The target is a DUF2383 domain-containing protein.

Target sequence: MERSENHRLNDLLNAIINAHEGRSRVYQLLALRVNCLLVKPFLMRGITSSNLCKTQLVNQLWNFGGRMSYDVASTPEWYSSDDHESYEKDLRAKVDSNLLTLYKNALREDMSDSLRHLLTSQVSLLKAFIKRLEELEPETVNHYLMSA

Starting binder sequence: NYEELKAEAKEELEEILESLEEEYADSENIDDKNDVFSVFRDEDFFDMFFKSYSESFFDIYGGGSPESDRAFIASFIRFLDSDVAILINLFRN

Predicted structure:
Amino acid sequence: MERSENHRLNDLLNAIINAHEGRSRVYQLLALRVNCLLVKPFLMRGITSSNLCKTQLVNQLWNFGGRMSYDVASTPEWYSSDDHESYEKDLRAKVDSNLLTLYKNALREDMSDSLRHLLTSQVSLLKAFIKRLEELEPETVNHYLMSA
Amino acid sequence: NYEELKAEAKEELEEILESLEEEYADSENIDDKNDVFSVFRDEDFFDMFFKSYSESFFDIYGGGSPESDRAFIASFIRFLDSDVAILINLFRN
Repeated sequence: MERSENHRLNDLLNAIINAHEGRSRVYQLLALRVNCLLVKPFLMRGITSSNLCKTQLVNQLWNFGGRMSYDVASTPEWYSSDDHESYEKDLRAKVDSNLLTLYKNALREDMSDSLRHLLTSQVSLLKAFIKRLEELEPETVNHYLMSA
Repeated sequence: NYEELKAEAKEELEEILESLEEEYADSENIDDKNDVFSVFRDEDFFDMFFKSYSESFFDIYGGGSPESDRAFIASFIRFLDSDVAILINLFRN
């Protein structure tokens, strides 16, 4: 397999992998705090979805001959250390928005048809997931996070 | 055959889930762990998950042989086992 010379794409793919790791951790923190029958399992599906996307992209980088930059640190401390209601309400949305921006930037690059189809599929599923979650989330999350 | 491979993968997943249910049957957090098991037993979620994983795997590694089918199942089951463990460990007991 020939090594890719597109360093920008490789950096963007690693950024997406890291963002999925961060998204998984944020969703884990939320799943621990939410007691709603509909929202908790849905957050768990979000965790699994990010782990899947991360694994698929890691496999692409390995098969691609690229170097994996998995030196991304654990979840940033602002995810877990201070539970202000507005901070946590915004945190999930900020993580999702950043991830969508990274996909948008990556899809501007030249790439193989198979990688483009993978990224396009991942972003499509992510957008559908986020839309469904936001239809459920504002009332339920506010209730559990703000009910002190 | 896609449907045969999916059925095999689902059977392997069910064996994992049944083993974990027995392991955690007396867990204080059993309701949370049952939520995890229900996520992986959801047919629509499993179908979407399997389709996505299999398409990317065979696009990279090729398919159409007993060897490729065995490699896929091993890879998929290893991933499922790891991901289930992540979710179960959220609710330690």

All structures and binding effects described here are inferred by computation, not observed in experiments.

## Candidate 1: positions 86 and 90

Q: The starting binder is the first reference, meaning the best design so far. How does it respond to I86→A and L90→Y, both in its helix 4?

A: The result is a large predicted loss. In the reference, I86 grazes target Q28 and N51, while L90 rests against Q28. The candidate cannot be placed reliably on the target. Alanine may remove useful packing, or the bulkier tyrosine may not fit, but their effects cannot be separated.

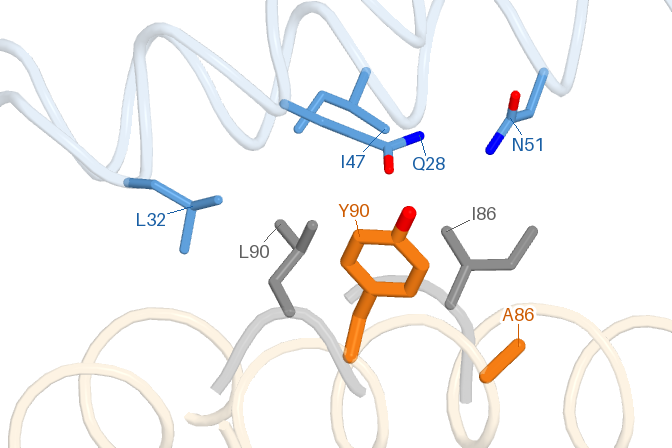
I86→A and L90→Y are overlaid on the reference pose near target Q28, L32, I47 and N51, with old side chains gray, new ones orange and target residues blue. Only one of the repeated predictions is pictured each time, with dashes for its possible hydrogen bonds; the discussion ignores those that don't recur across predictions.

## Candidate 2: position 83

Q: What does D83→L do in helix 4?

A: It ranks far lower. The aspartate packs against target T48 and N51 and hydrogen-bonds to both, whereas leucine yields no dependable pose. Its side chain cannot form hydrogen bonds, which probably makes it a poor partner for this polar patch.

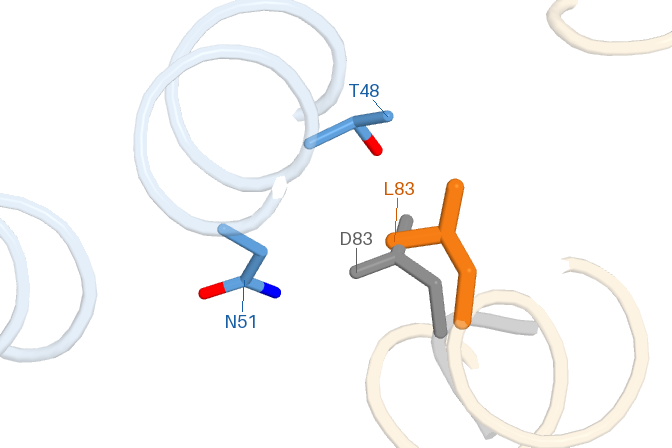
D83→L is overlaid on the reference pose beside target T48 and N51.

## Candidate 3: positions 61 and 90

Q: How does Y61→Q in helix 3 fare with L90→K in helix 4?

A: The predicted effect is strongly negative. Y61 only brushes target N59, and L90 lies against target Q28; after the substitutions, the binder's placement is uncertain. Both candidates that replace L90 fare badly, hinting that leucine matters there, though neither changes it alone.

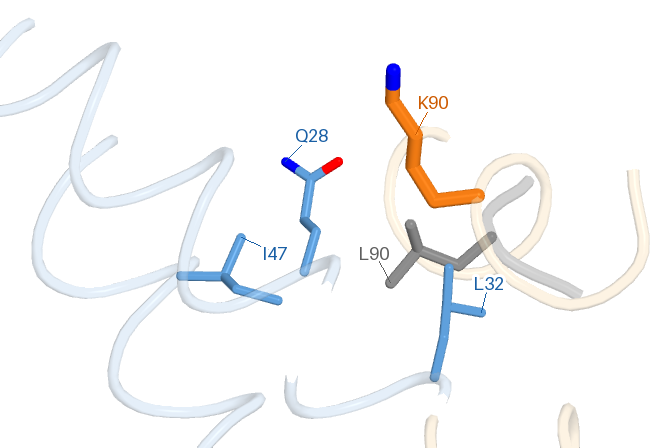
L90→K is shown with target Q28, L32 and I47.

## Candidate 4: positions 36 and 39

Q: What follows from V36→L and V39→S in helix 2?

A: The pair ranks far worse. L36 still meets target M44, but where V39 covers target P41, M44 and R45, serine reaches only P41. Binder D35 also loses its packing against M44, and binder S56 its hydrogen bond to target Q56. A small polar residue may cover this largely nonpolar patch poorly, although the larger L36 could contribute too.

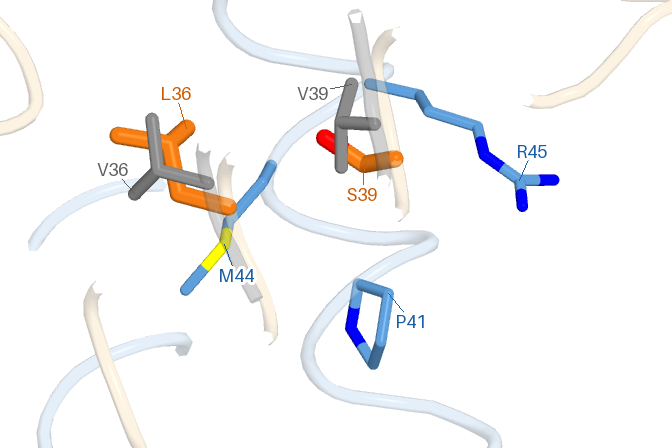
V36→L and V39→S appear beside target P41, M44 and R45.

## Candidate 5: position 83

Q: What does D83→N do in helix 4?

A: It brings a large predicted gain and becomes the reference. Asparagine keeps the packing against target T48 and N51 and the hydrogen bond to N51, though not the one to T48. Binder F79 now also meets T48. Given leucine's result, the site seems to suit a compact, neutral polar group, which can hydrogen-bond without the cost of partly burying a charge.

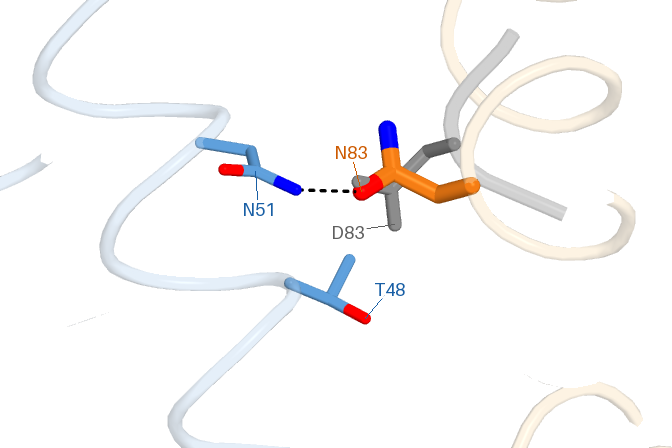
D83→N is shown with target T48 and N51.

## Candidate 6: position 68

Q: With N83 in place, how does S68→T in helix 4 compare?

A: It ranks about the same and is not kept. Neither side chain has a lasting contact with the target, so the added methyl group has no evident partner.

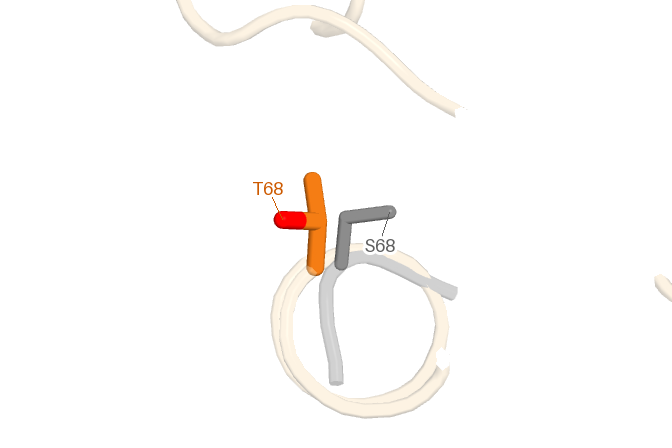
S68→T is shown with no target residue close enough to draw.

## Candidate 7: position 55

Q: What comes of E55→Y in helix 3?

A: The predicted effect is neutral, and the reference stands. Glutamate has no steady partner on the target, while tyrosine leans against target H117. An added contact does not necessarily improve a design.

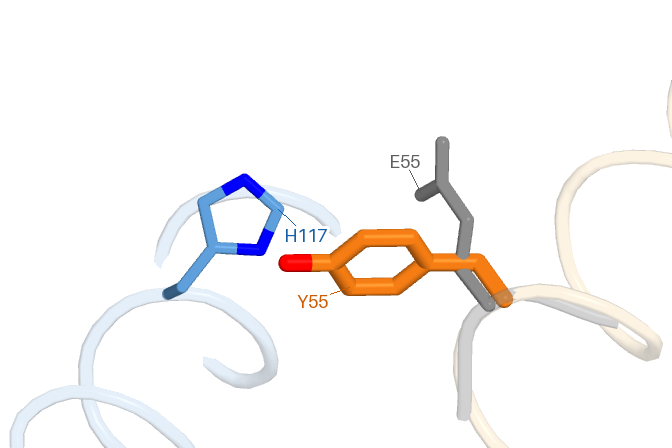
E55→Y appears beside target H117.

## Candidate 8: position 19

Q: How does S19→E in helix 1 rank?

A: It is roughly level with the reference, so S19 stays. Neither residue engages the target consistently, which probably explains why the extra charge is tolerated.

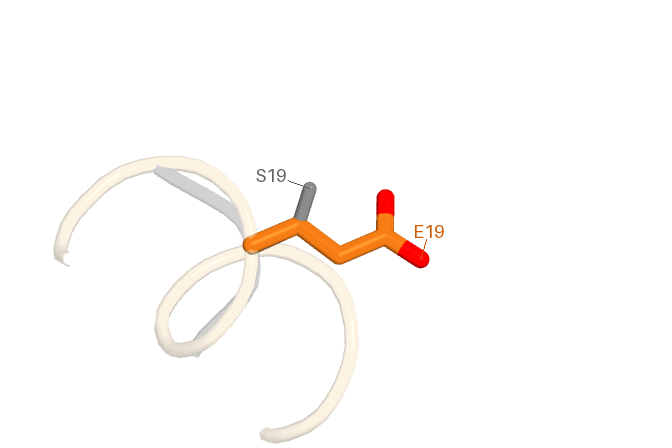
S19→E is shown without any target residue in drawing range.

## Candidate 9: position 83

Q: What happens with N83→F in helix 4?

A: The candidate ranks far lower. Asparagine fits against target T48 and N51, hydrogen-bonding to the latter, but phenylalanine gives no trustworthy pose. As with leucine, nonpolar bulk seems ill suited to these polar neighbors.

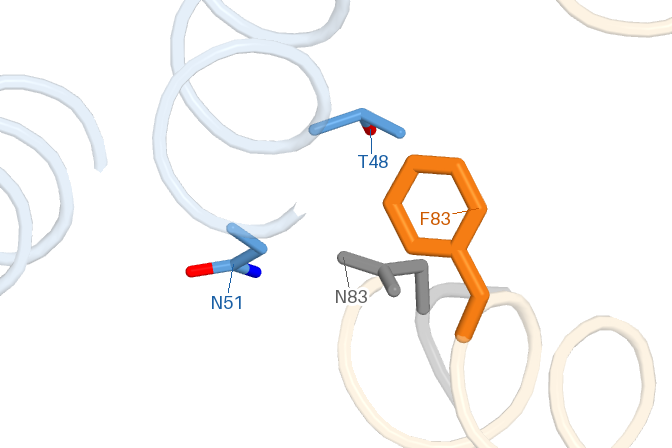
N83→F is overlaid on the reference pose near target T48 and N51.

## Candidate 10: position 61

Q: What is the effect of Y61→K in helix 3?

A: There is no clear predicted gain or loss, and Y61 stays. Lysine gives up tyrosine's faint contact with target N59, which appears dispensable. This adds suspicion to L90→K in candidate 3, although that candidate has a different residue at 61 and an earlier reference.

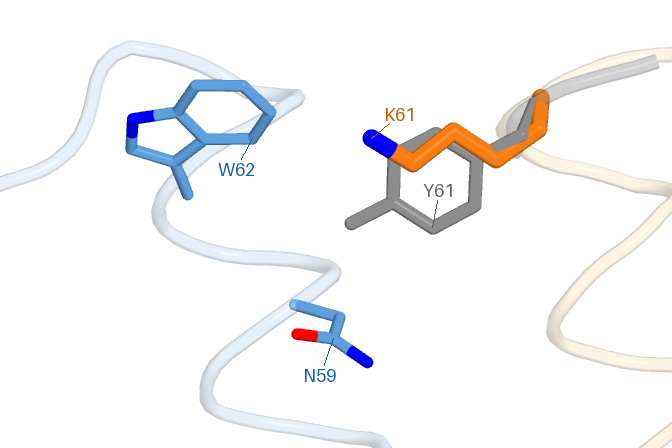
Y61→K is shown with target N59 and W62.

## Candidate 11: position 56

Q: How does the binder respond to S56→A in helix 3?

A: The predicted loss is large. Serine packs against target Q56 and hydrogen-bonds to it, while alanine holds no stable target contact. The pose shifts, and binder I60 loses its contact with target N59. Since alanine lacks only the hydroxyl, that group probably helps hold helix 3 in register on the target.

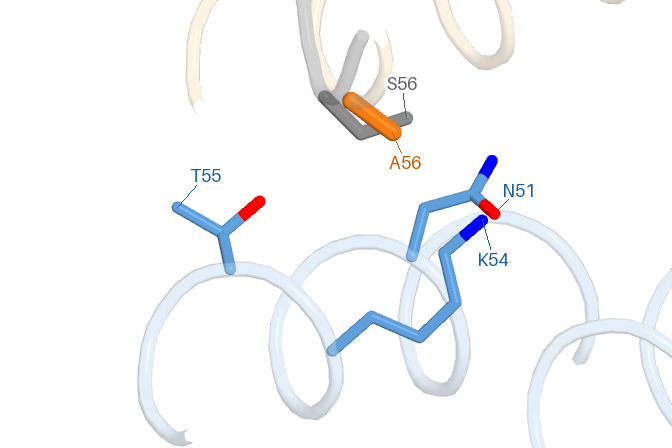
S56→A is shown near target N51, K54 and T55, with the old binder overlaid on the new pose.

## Candidate 12: positions 29 and 59

Q: What about N29→H in a loop, together with D59→E in helix 3?

A: The ranking hardly moves, and neither is kept. Position 29 has no steady target contact in either form. D59 hydrogen-bonds to target S114, whereas the longer glutamate simply rests against it, suggesting that this bond is not essential.

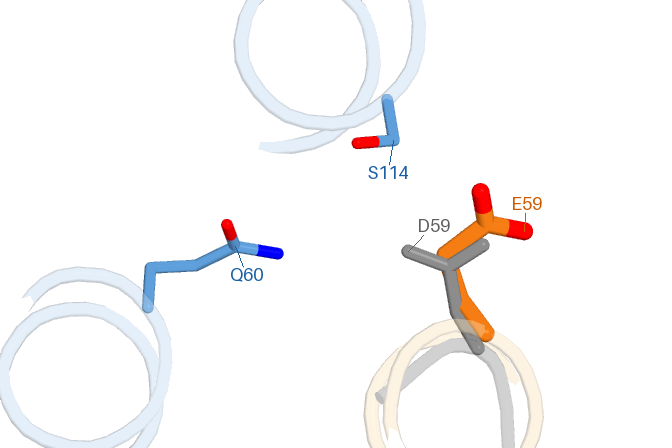
D59→E appears with target Q60 and S114.

## Candidate 13: positions 32 and 86

Q: How do D32→Y in helix 2 and I86→L in helix 4 fare?

A: Their combined predicted effect is neutral, leaving the reference unchanged. Tyrosine trades a salt bridge with target K40 for a glancing contact with target M44. L86 skims target Q28 and N51, as isoleucine does, and also I47. The salt bridge seems dispensable, unless the substitutions offset each other.

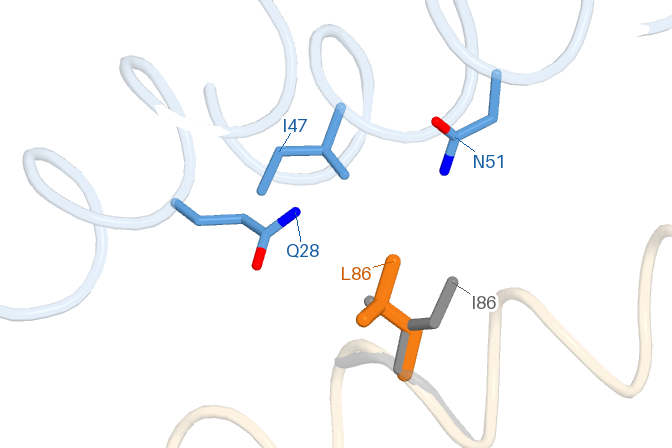
I86→L is shown with target Q28, I47 and N51.

## Candidate 14: position 86

Q: What does I86→T do in helix 4?

A: It ranks about level and is not carried forward. The smaller, polar threonine still grazes target Q28 but no longer target N51. Position 86 looks tolerant, which points toward L90→Y as the trouble in candidate 1, though alanine is untested alone.

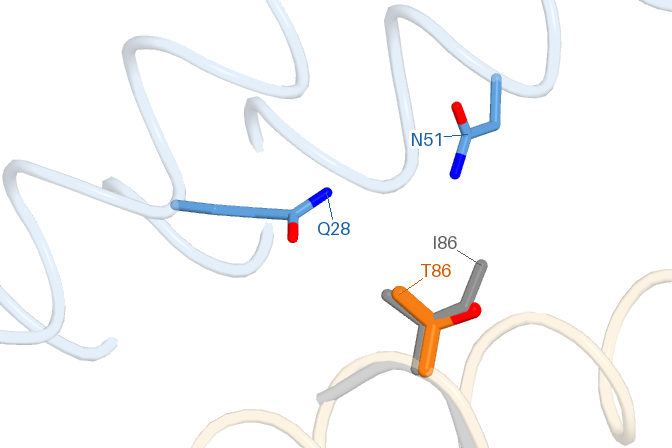
I86→T appears beside target Q28 and N51.

## Candidate 15: positions 35 and 49

Q: What results from D35→L in helix 2 with F49→L in helix 3?

A: The pair ranks higher and becomes the reference. D35 packs only against target M44, while L35 also reaches target L37 and K40. Meanwhile, F49 covers target T48, S49 and L52, and L49 retains just T48. Leucine at 35 plausibly suits the nonpolar surface formed by L37, M44 and the hydrocarbon stem of K40, but neither substitution can be credited separately.

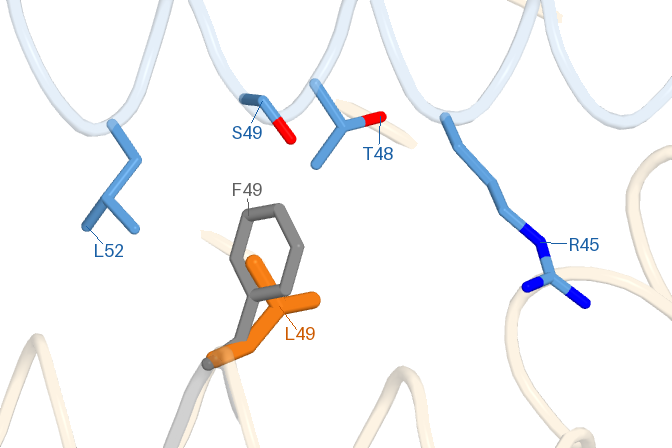
F49→L is shown with target R45, T48, S49 and L52.

## Candidate 16: positions 31 and 59

Q: How do D31→E in helix 2 and D59→S in helix 3 compare with this reference?

A: They rank much the same, and neither is kept. Position 31 has no persistent target contact either way. S59 loses aspartate's hydrogen bond to target S114 and only brushes target Q60, again suggesting that the bond contributes little.

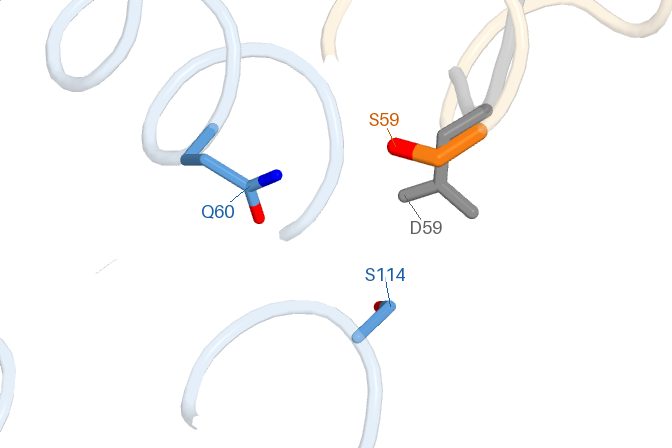
D59→S appears with target Q60 and S114.

## What the predictions favor

Q: Which design ranks best overall?

A: Candidate 15 does, carrying D35→L, F49→L and D83→N. It ranks far above the start, and its interface is predicted with confidence.

Final binder sequence: NYEELKAEAKEELEEILESLEEEYADSENIDDKNLVFSVFRDEDFFDMLFKSYSESFFDIYGGGSPESDRAFIASFIRFLDSNVAILINLFRN

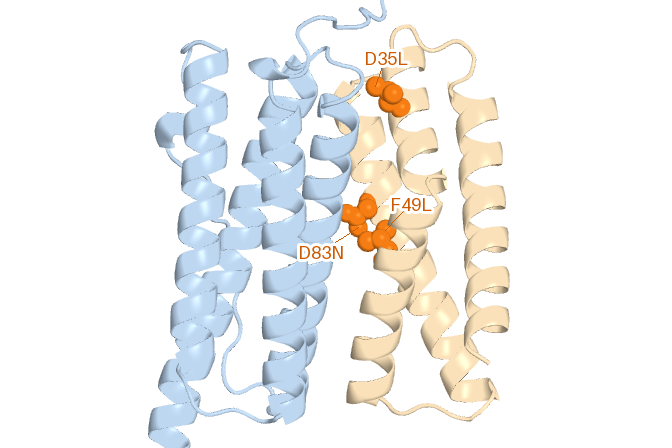
The final complex shows the target in pale blue and the binder in pale orange, with the side chains from D35→L, F49→L and D83→N as orange spheres.

Q: What does this target want from a binder?

A: The predictions most clearly favor compact polar side chains at binder positions 83 and 56: asparagine facing target T48 and N51, and serine hydrogen-bonding to target Q56. Aspartate, leucine and phenylalanine at 83 are best avoided, as is alanine at 56.

They also favor nonpolar packing, with binder L35, V36 and V39 around target M44, L49 against target T48, and L90 against target Q28 and L32. That evidence comes from paired substitutions, as do the cautions against tyrosine or lysine at 90 and against combining L36 with S39.

Binder F40, F45, M48, Y53, I60, F79, L87 and F91 supply further modelled packing, D42 forms a salt bridge with target R45, and S52 hydrogen-bonds to target Q56, but none of these is varied. Binder positions 32, 55, 59, 61 and 86 each accept some change with little predicted effect, so the priority is matching the target's polar spots while preserving the packing around them.